Mutating an antibody Fv against RimM

The target is ribosome maturation factor RimM from a Dehalococcoidia bacterium: MTRSERTQAPVTIPDDHVVVGVIIGAWGLRGDVKVQAHSDYPDRFAPGSSVYLDNERCDILRVHGHKVGYVVGLDGVPDRTSAELLRGKTLTVPASELPSLDDDTFFYFDIIDMAVRTTSGESLGRIEEILSSGGNDVYIVRGAGKEVLIPAARDYINEVDVESGVMTVSLPEGYLD

The starting Fv, numbered sequentially along its heavy (H:) and light (L:) chains, is: VH: QVQLQQPGTDLVKPGASVKLSCKASGYTFTYNDVHWVKQRPGQGLEWIGNIIPVFDTTNQNEKFKNKATLTVDKSSSTAYMHLSSLTSEDSAVYYCAIDIDILEYWGQGTTLTVSS VL: DIVMTQSQKFMSTSVGDRVSVTCKASQNLYDDLAWYQQKPGQSPKALIYSISSRQSGVPDRFTGSGSGTDFTLTISDVQSEDLTEYFCEQDVGFPYTFGGGTKLEIK

The predicted pose of the binder on its target:
């Protein structure tokens, strides 16, 4: 499928999407792109999966590892010239498609009141509520200015240290706007 | 610490097969490609291929298509390369390496000798 | 396949000199050029990636330069431990390919 029209304004991430990677350049001659992955869960980039580029759905055709994450072949990107034009663009997915934390399931009382920090050390507040949904639970973090909603998914949750009472999260650029 | 452990030597007869191993530790094996590289004495390095454990997919140098088969055992964090129909041309040091940067961590290599 | 050519198999130099190892690719590599060092009996060691970026722990005397199809590894103030073999490598496409190597020897 060809890409649809785009605005000239900065790319706005849909409220129900999360960033899973940033295109940092082209690789090879077939239109593959180097992706700095935001997530440690790479089956999101498996061939046959879909991501969004400029808010349009793109199927993933090819993937292999590279030092900066992955090299990904995207449907609709036929050559290196086209791939070079995508440098700096973000790949997103709907939040509903994020994997759950089944292996790291925690009791409610262990999670409530945990301090939440970014991987860069910025404090976001403490977990005051947990919203149950049909997909992932959502942690409501307050106390550092703005309310932040964090899906209980591996793409967001870097580390949960119940003993110290600290949760470390990885958030896409602009998520706190 | 990232480590890739390979047996030091293997001696085999012409026409036989061999399965070379590369045991990984100190990183997430499932998410990082394992590459195999051949080095014959007095000759350069040849990339054989890679295997991506999480996707169970390979990319392979056409030169080695009918010579080498790459597999992984995720439960033991071990990569394998099966070499078939061995000849003296297959006598070489075989390295495994991982691409966290550009082939940053290398095993010590297995010296394969195919007796003539 | 992308052919990587290191035209000099051997180069003579002395401790304290400046030496340049060259590498030519059969097509544009963009940024995807690396340099490796290999000492006798050891596995390759990554020195430079993305043409000019030094790997962690690599001394400042190693510098990479070039663009397109022509690349250079320069060693300033050569040390005795630098008298070994160097390979260039491309990772712009499969199969990855290496240069034939250049061995630095005592003059």
């Amino acid at each position: 499928m060809t890409r649809s029209e785009r605005t000239q304004a900065p790319v706005t991430i849909p409220d129900d999407h999360v960033v899973v990677g940033v295109i940092i350049g082209a690789w090879g001659l077939r239109g593959d792109v180097k992706v700095q992955a935001h997530s440690d869960y790479p089956d999101r980039f498996a061939p046959g999966s879909s991501v969004y580029l400029d808010n349009e759905r793109c199927d993933i055709l090819r993937v292999h590892g590279h030092k900066v994450g992955y090299v990904v072949g995207l449907d609709g990107v036929p050559d290196r010239t086209s791939a070079e034009l995508l440098r700096g663009k973000t790949l997103t997915v709907p939040a509903s498609e994020l994997p759950s934390l089944d292996d790291d399931t925690f009791f409610y009382f262990d999670i409530i009141d945990m301090a939440v920090r970014t991987t860069s050390g910025e404090s976001l507040g403490r977990i005051e509520e947990i919203l149950s949904s049909g997909g992932n639970d959502v942690y409501i973090v307050r106390g550092a200015g703005k309310e932040v909603l964090i899906p209980a998914a591996r793409d967001y949750i870097n580390e949960v240290d119940v003993e110290s009472g600290v949760m470390t999260v990885s958030l896409p650029e602009g998520y706190l706007d | 610490q990232v480590q890739l452990q390979q047996p030091g030597t293997d001696l085999v007869k012409p026409g036989a097969s061999v399965k070379l191993s590369c045991k990984a530790s100190g990183y997430t094996f499932t998410y990082n490609d394992v590459h195999w590289v051949k080095q014959r004495p007095g000759q350069g390095l040849e990339w054989i291929g890679n295997i991506i454990p999480v996707f169970d997919t390979t990319n392979q140098n056409e030169k080695f298509k009918n010579k080498a088969t790459l597999t992984v055992d995720k439960s033991s964090s071990t990569a394998y390369m099966h070499l078939s129909s061995l000849t003296s041309e297959d006598s070489a040091v075989y390295y495994c390496a991982i691409d966290i940067d550009i082939l940053e961590y290398w095993g010590q290599g297995t010296t394969l000798t195919v007796s003539s | 396949d992308i052919v990587m050519t290191q035209s000099q198999k051997f180069m003579s130099t002395s401790v304290g000199d400046r030496v340049s190892v060259t590498c030519k690719a059969s097509q544009n590599l963009y940024d995807d050029l690396a340099w490796y060092q290999q000492k006798p009996g050891q596995s390759p060691k990554a020195l430079i990636y993305s043409i000019s970026s030094r790997q962690s722990g690599v001394p400042d005397r190693f510098t990479g330069s070039g663009s397109g199809t022509d690349f250079t590894l320069t060693i300033s103030d050569v040390q005795s431990e630098d008298l070994t073999e160097y390979f260039c490598e491309q990772d712009v496409g499969f199969p990855y390919t290496f240069g034939g190597g250049t061995k630095l020897e005592i003059k």

However plausible they seem, all the structures and binding effects here are computed, not measured.

1. The first trial applies H:I102L/L:D32Y/L:V92P to the starting design, which has no reliable pose, so the old residues have no known partners. Predicted affinity turns out lower. The variant cannot be placed reliably either, and the start remains the current lead.

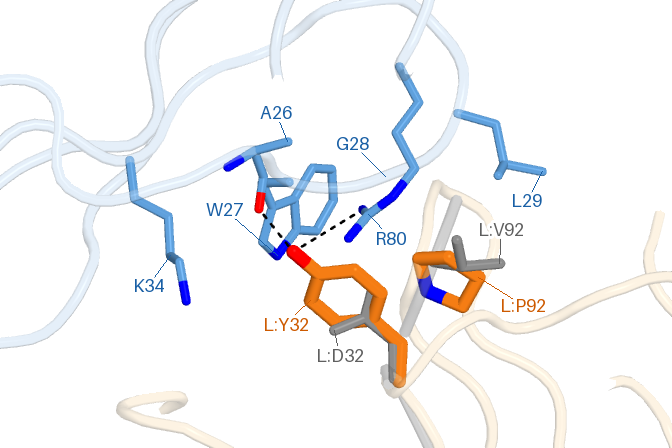
L:D32Y/L:V92P near target Trp27, Gly28 and Lys34, with the old binder overlaid on the new pose (old side chains gray, new orange, target blue). In every panel, a dashed line is a polar contact in that particular model; the discussion ignores those that don't recur across predictions.

2. H:Y31W/H:D101G/L:V92I enlarges an aromatic ring, removes a charge and lengthens a branched side chain, all at sites with unknown contacts. The combination is expected to lower affinity. The pose remains uncertain, offering no explanation, and the mutations are dropped.

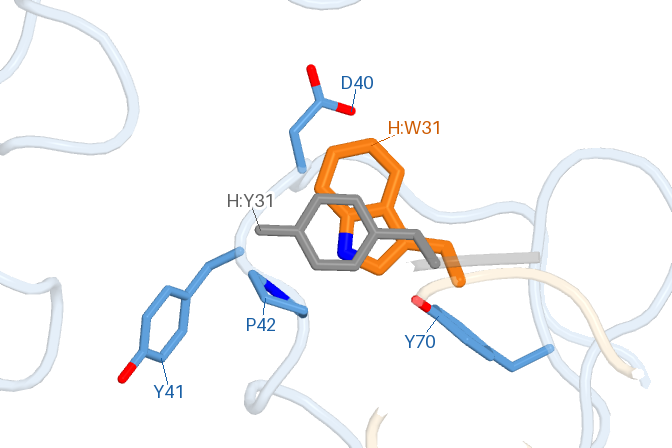
H:Y31W with target Tyr41, Pro42 and Tyr70.

3. H:D33G/L:G93E takes an acid from the first heavy loop and adds one to the third light loop, again with no contacts to go on. The pair weakens predicted binding and is discarded. Without a dependable pose, neither mutation can be singled out.

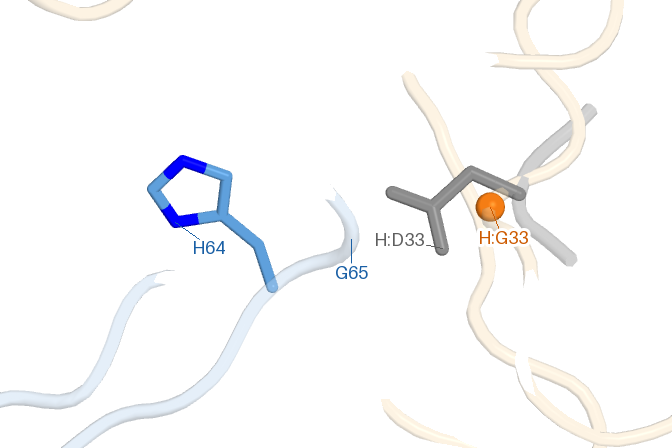
H:D33G beside target His64 and Gly65.

4. H:F55P/L:F94Y/L:Y96P replaces three aromatic residues whose partners are unknown. Our model suggests that this hinders recognition of the target, so the start stands. Prolines restrict the backbone and offer less surface than aromatic rings, but no trustworthy pose shows whether that matters.

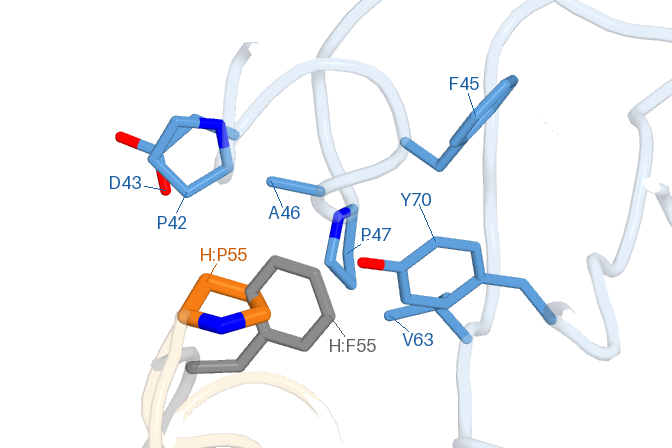
H:F55P among target Asp43, Phe45, Val63 and Tyr70.

5. H:D99G/H:D101P/L:Y30F removes two acids from the third heavy loop and a hydroxyl from the first light loop, none with established contacts. Computed affinity comes out lower. The binder still has no settled position, and the set is dropped.

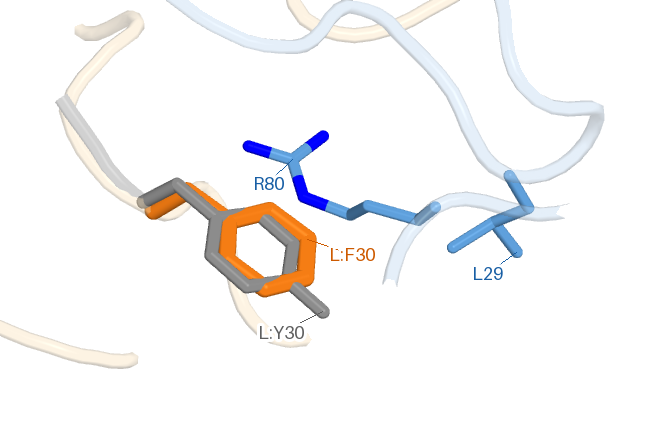
L:Y30F near target Leu29 and Arg80, with the old binder overlaid on the new pose.

6. H:V34T/H:I52L makes two conservative swaps in the first and second heavy loops, where contacts are likewise unknown. The pair is expected to raise affinity greatly and becomes the current lead. A credible pose appears, with H:Leu52 against target His64, Gly65 and Tyr70. Leucine branches farther from the backbone than isoleucine, which may suit this strand surface. H:Thr34 has no lasting target contact but could shape its loop, so the credit cannot be divided.

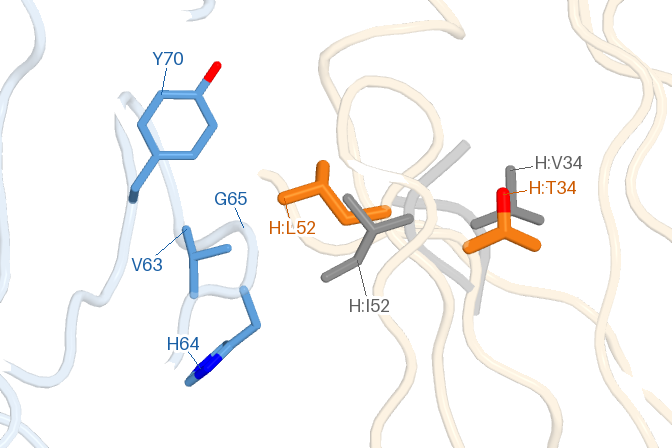
H:V34T/H:I52L with target His64, Gly65 and Tyr70.

7. Before H:D99N/L:V92F/L:G93E, H:Asp99 only grazes target Lys67, L:Val92 hydrogen-bonds backbone to backbone with Gly28, and L:Gly93 brushes Trp27. The set improves predicted binding and is carried forward. L:Phe92 keeps the bond and lies against Gly28 and Leu29, plausibly burying more nonpolar surface, while L:Glu93 stays marginal. H:Asn99 rests against Lys67, which trades a backbone bond to H:Ile100 for salt bridges with H:Glu104 and L:Glu89. H:Tyr31 gains a backbone hydrogen bond to target Tyr70, though H:Leu52 leaves Gly65. Any of these shifts may contribute.

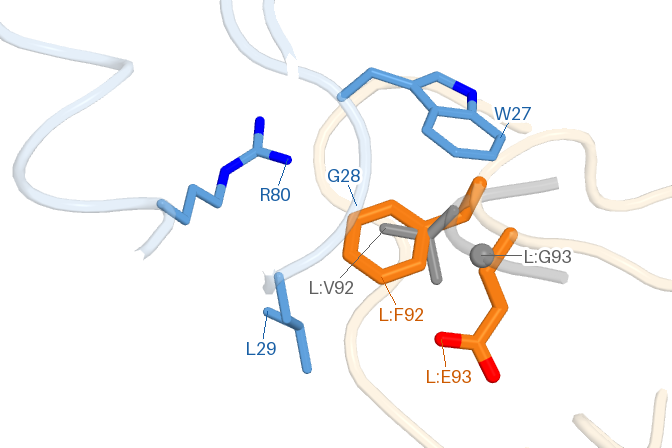
L:V92F/L:G93E beside target Trp27, Gly28 and Leu29.

8. In H:Y27N/H:T57V/H:L103E, only H:Thr57 starts in steady contact, touching target Pro47 and hydrogen-bonding to the Val63 backbone. Our model suggests that the set enhances recognition, making it the current lead. H:Val57 gives up both contacts to nestle against Val63, a reasonable hydrophobic match. L:Asp91 gains contact with target His66, while L:Phe92 loses its backbone bond to Gly28. H:Asn27 and H:Glu103 stay off the target, so the contacts only partly explain the gain.

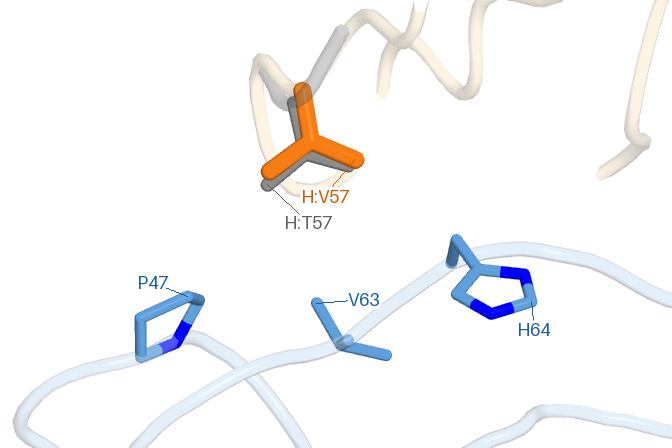
H:T57V near target Pro47 and Val63.

9. H:Y31V/H:D33S/L:D32E alters H:Tyr31, which meets target Pro42 and bonds to Tyr70 through backbone; H:Asp33, which rests on Gly65; and L:Asp32, which pairs with Lys34. Predicted affinity turns out lower, and the lead is unchanged. Yet all these contacts survive, and L:Glu32 also reaches Trp27 and hydrogen-bonds to His66. L:Asp91 loses its backbone bond to His66, hinting that the longer acid disturbs a neighbor, but the cause remains unclear.

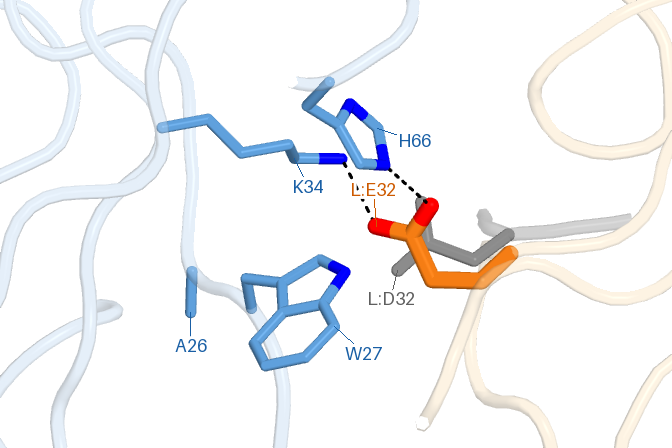
L:D32E with target Trp27, Lys34 and His66.

10. With H:F55Y/H:I102V/H:E103D, the old H:Phe55 sits among target Asp43, Phe45, Ala46, Val63 and Tyr70, H:Ile102 covers Val68, and H:Glu103 has no steady partner. The set is expected to leave affinity roughly intact and is not adopted. H:Tyr55 hydrogen-bonds to the backbone of Pro42, Arg44 and Phe45 but leaves Tyr70, and H:Val102 only skims Lys67 and Val68. The new bonds may merely offset lost packing and the cost of taking a hydroxyl out of water.

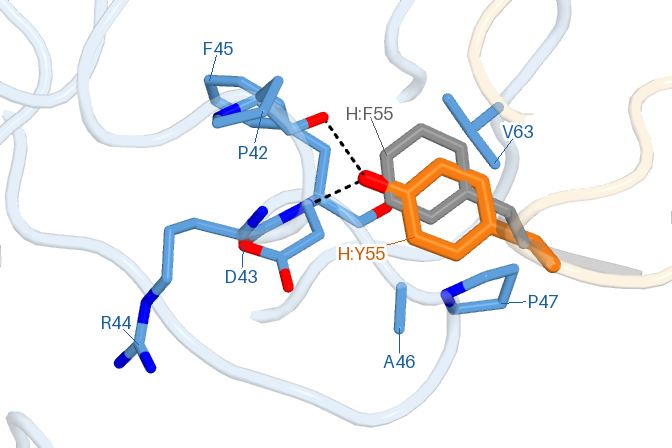
H:F55Y with target Pro42, Arg44, Phe45 and Val63.

11. L:Y30Q/L:F92Y/L:F94M changes three rings: L:Tyr30 against target Arg80, L:Phe92 against Gly28 and Leu29, and L:Phe94 against Trp27 and His64. It sharply weakens predicted binding and is discarded. L:Gln30 and L:Tyr92 keep their partners, but L:Met94 retains only His64. Losing aromatic contact with Trp27 is a likely cost, although glutamine also gives Arg80 less flat surface to lie on.

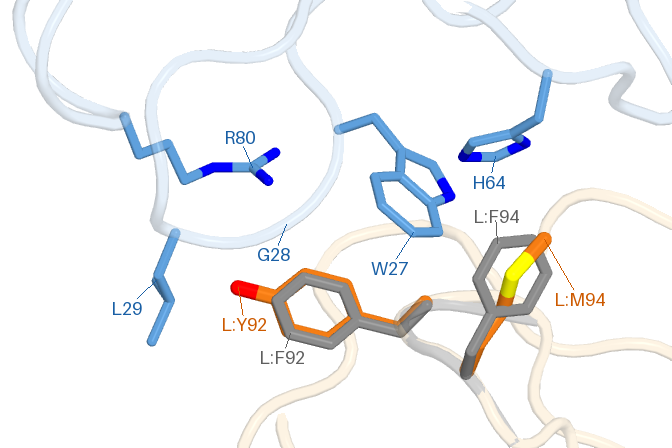
L:F92Y/L:F94M near target Trp27, Leu29 and His64, with the old binder overlaid on the new pose.

12. H:I102W/H:E104W/L:Y30E replaces the residues that cover target Val68, form a salt bridge with Lys67 and lean on Arg80, respectively. Our model suggests that this severely hinders recognition, so the lead stands. H:Trp102 touches Lys67 and Val68, and L:Glu30 gains a salt bridge to Arg80, but H:Trp104 has no stable partner. L:Tyr36 loses its hydrogen bond to Lys67, L:Tyr49 leaves Val68, and H:Tyr31 loses its bond to Tyr70. The bulky tryptophans may crowd the site around Lys67.

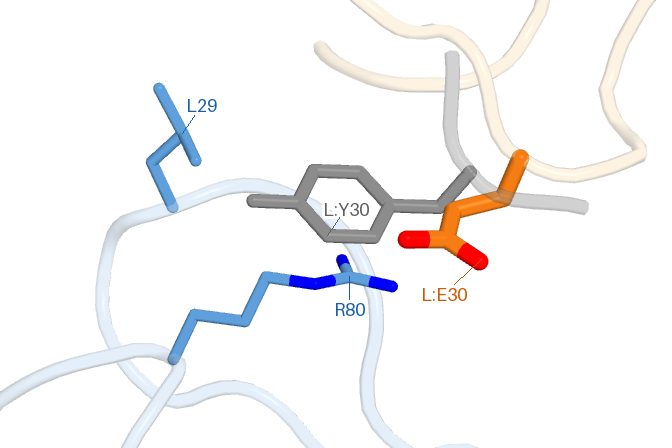
L:Y30E beside target Leu29 and Arg80.

13. Before H:L52S/H:V57Q/L:D91W, H:Leu52 contacts target His64 and Tyr70, and H:Val57 contacts Val63. L:Asp91 lies against His66 and Lys67, with backbone hydrogen bonds to Trp27 and His66 and a side-chain bond to His66. Computed affinity falls steeply, and the set is dropped. H:Ser52 loses steady contact, H:Gln57 hardly reaches Val63, and L:Trp91 keeps its neighbors but lacks the side-chain bond. Stripping hydrophobic cover from the strand and removing an acid beside Lys67 could both hurt.

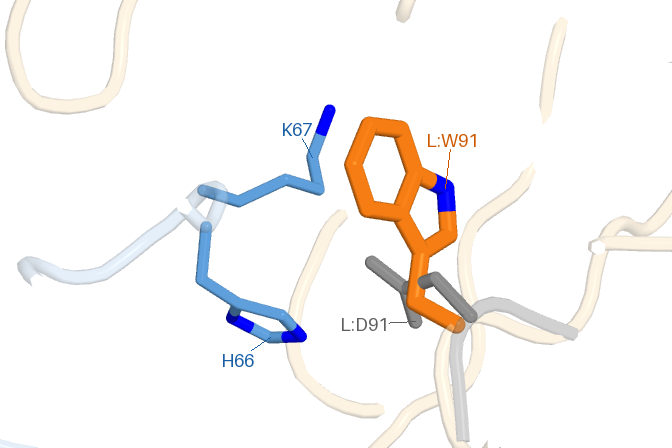
L:D91W with target His66 and Lys67.

14. H:Y31D/L:F92R/L:Y96S replaces H:Tyr31 at target Pro42 and Tyr70, L:Phe92 at Gly28 and Leu29, and L:Tyr96 at Trp27. It is expected to lower affinity substantially and is not kept. H:Asp31 and L:Ser96 make no lasting contact. L:Arg92 hydrogen-bonds to the Gly28 backbone but leaves Leu29 and brings positive charge near Arg80. Lost ring packing and charge repulsion probably combine.

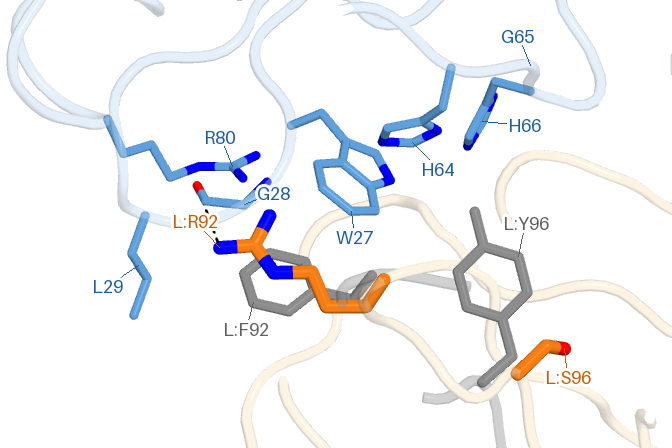
L:F92R/L:Y96S near target Trp27, Gly28, Leu29 and Arg80.

15. H:V54L/H:F55Y/H:E104T changes H:Val54 beside target Asp43, H:Phe55 in its pocket around Phe45, and the acid paired with Lys67. It has little effect on predicted binding, and the lead stays. H:Leu54 still meets Asp43, and H:Tyr55 bonds to the backbone of Asp43, Arg44 and Phe45. H:Thr104 scarcely touches Lys67, but L:Asp91 now forms a salt bridge with that lysine, perhaps compensating. The loss of H:Glu104 therefore may not by itself explain trial 12.

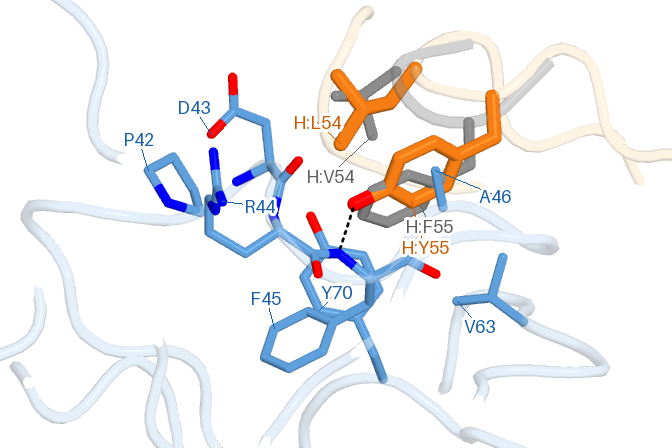
H:V54L/H:F55Y with target Asp43, Arg44 and Phe45.

The best design overall comes from trial 8 and carries H:Y27N/H:V34T/H:I52L/H:T57V/H:D99N/H:L103E/L:V92F/L:G93E. It has a confidently modelled interface and is predicted to bind far better than the start: VH: QVQLQQPGTDLVKPGASVKLSCKASGNTFTYNDTHWVKQRPGQGLEWIGNILPVFDVTNQNEKFKNKATLTVDKSSSTAYMHLSSLTSEDSAVYYCAINIDIEEYWGQGTTLTVSS VL: DIVMTQSQKFMSTSVGDRVSVTCKASQNLYDDLAWYQQKPGQSPKALIYSISSRQSGVPDRFTGSGSGTDFTLTISDVQSEDLTEYFCEQDFEFPYTFGGGTKLEIK

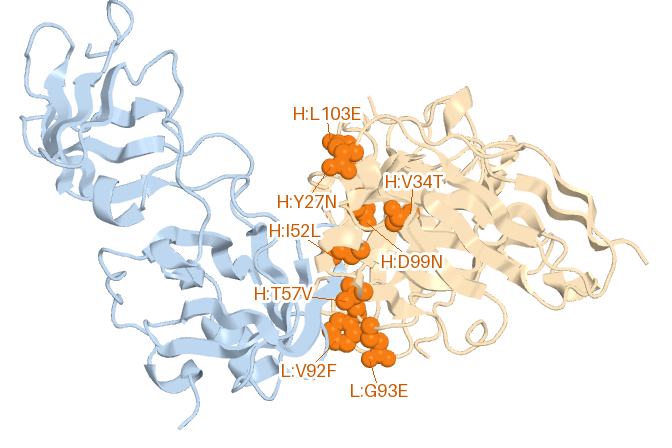
The final complex, with the target pale blue, the binder pale orange and side chains that differ from the start as orange spheres.

Since every trial changes several residues, the preferences at single positions are inferences. On the heavy chain, the predictions favor hydrophobic cover for target Val63, His64 and Tyr70, supplied by H:Leu52, H:Val57 and an aromatic ring at H:55, where phenylalanine and tyrosine both seem acceptable. They also favor keeping H:Tyr31 against Pro42 and a medium-sized aliphatic residue at H:102 against Val68.

Target Lys67 appears to want a polar, acidic surround, formed by H:Asn99, H:Glu104, L:Tyr36, L:Glu89 and L:Asp91, with some freedom in which acids pair with it. L:Asp91 also holds His66, and L:Asp32 pairs with Lys34. The predictions favor aromatic rings at L:92, L:94 and L:96 for the Trp27 to Leu29 loop, and L:Tyr30 beside Arg80.

They argue against tryptophans crowding Lys67, positive charge near Arg80, and small or polar replacements for the hydrophobic contacts, even when a variant picks up a new hydrogen bond or salt bridge.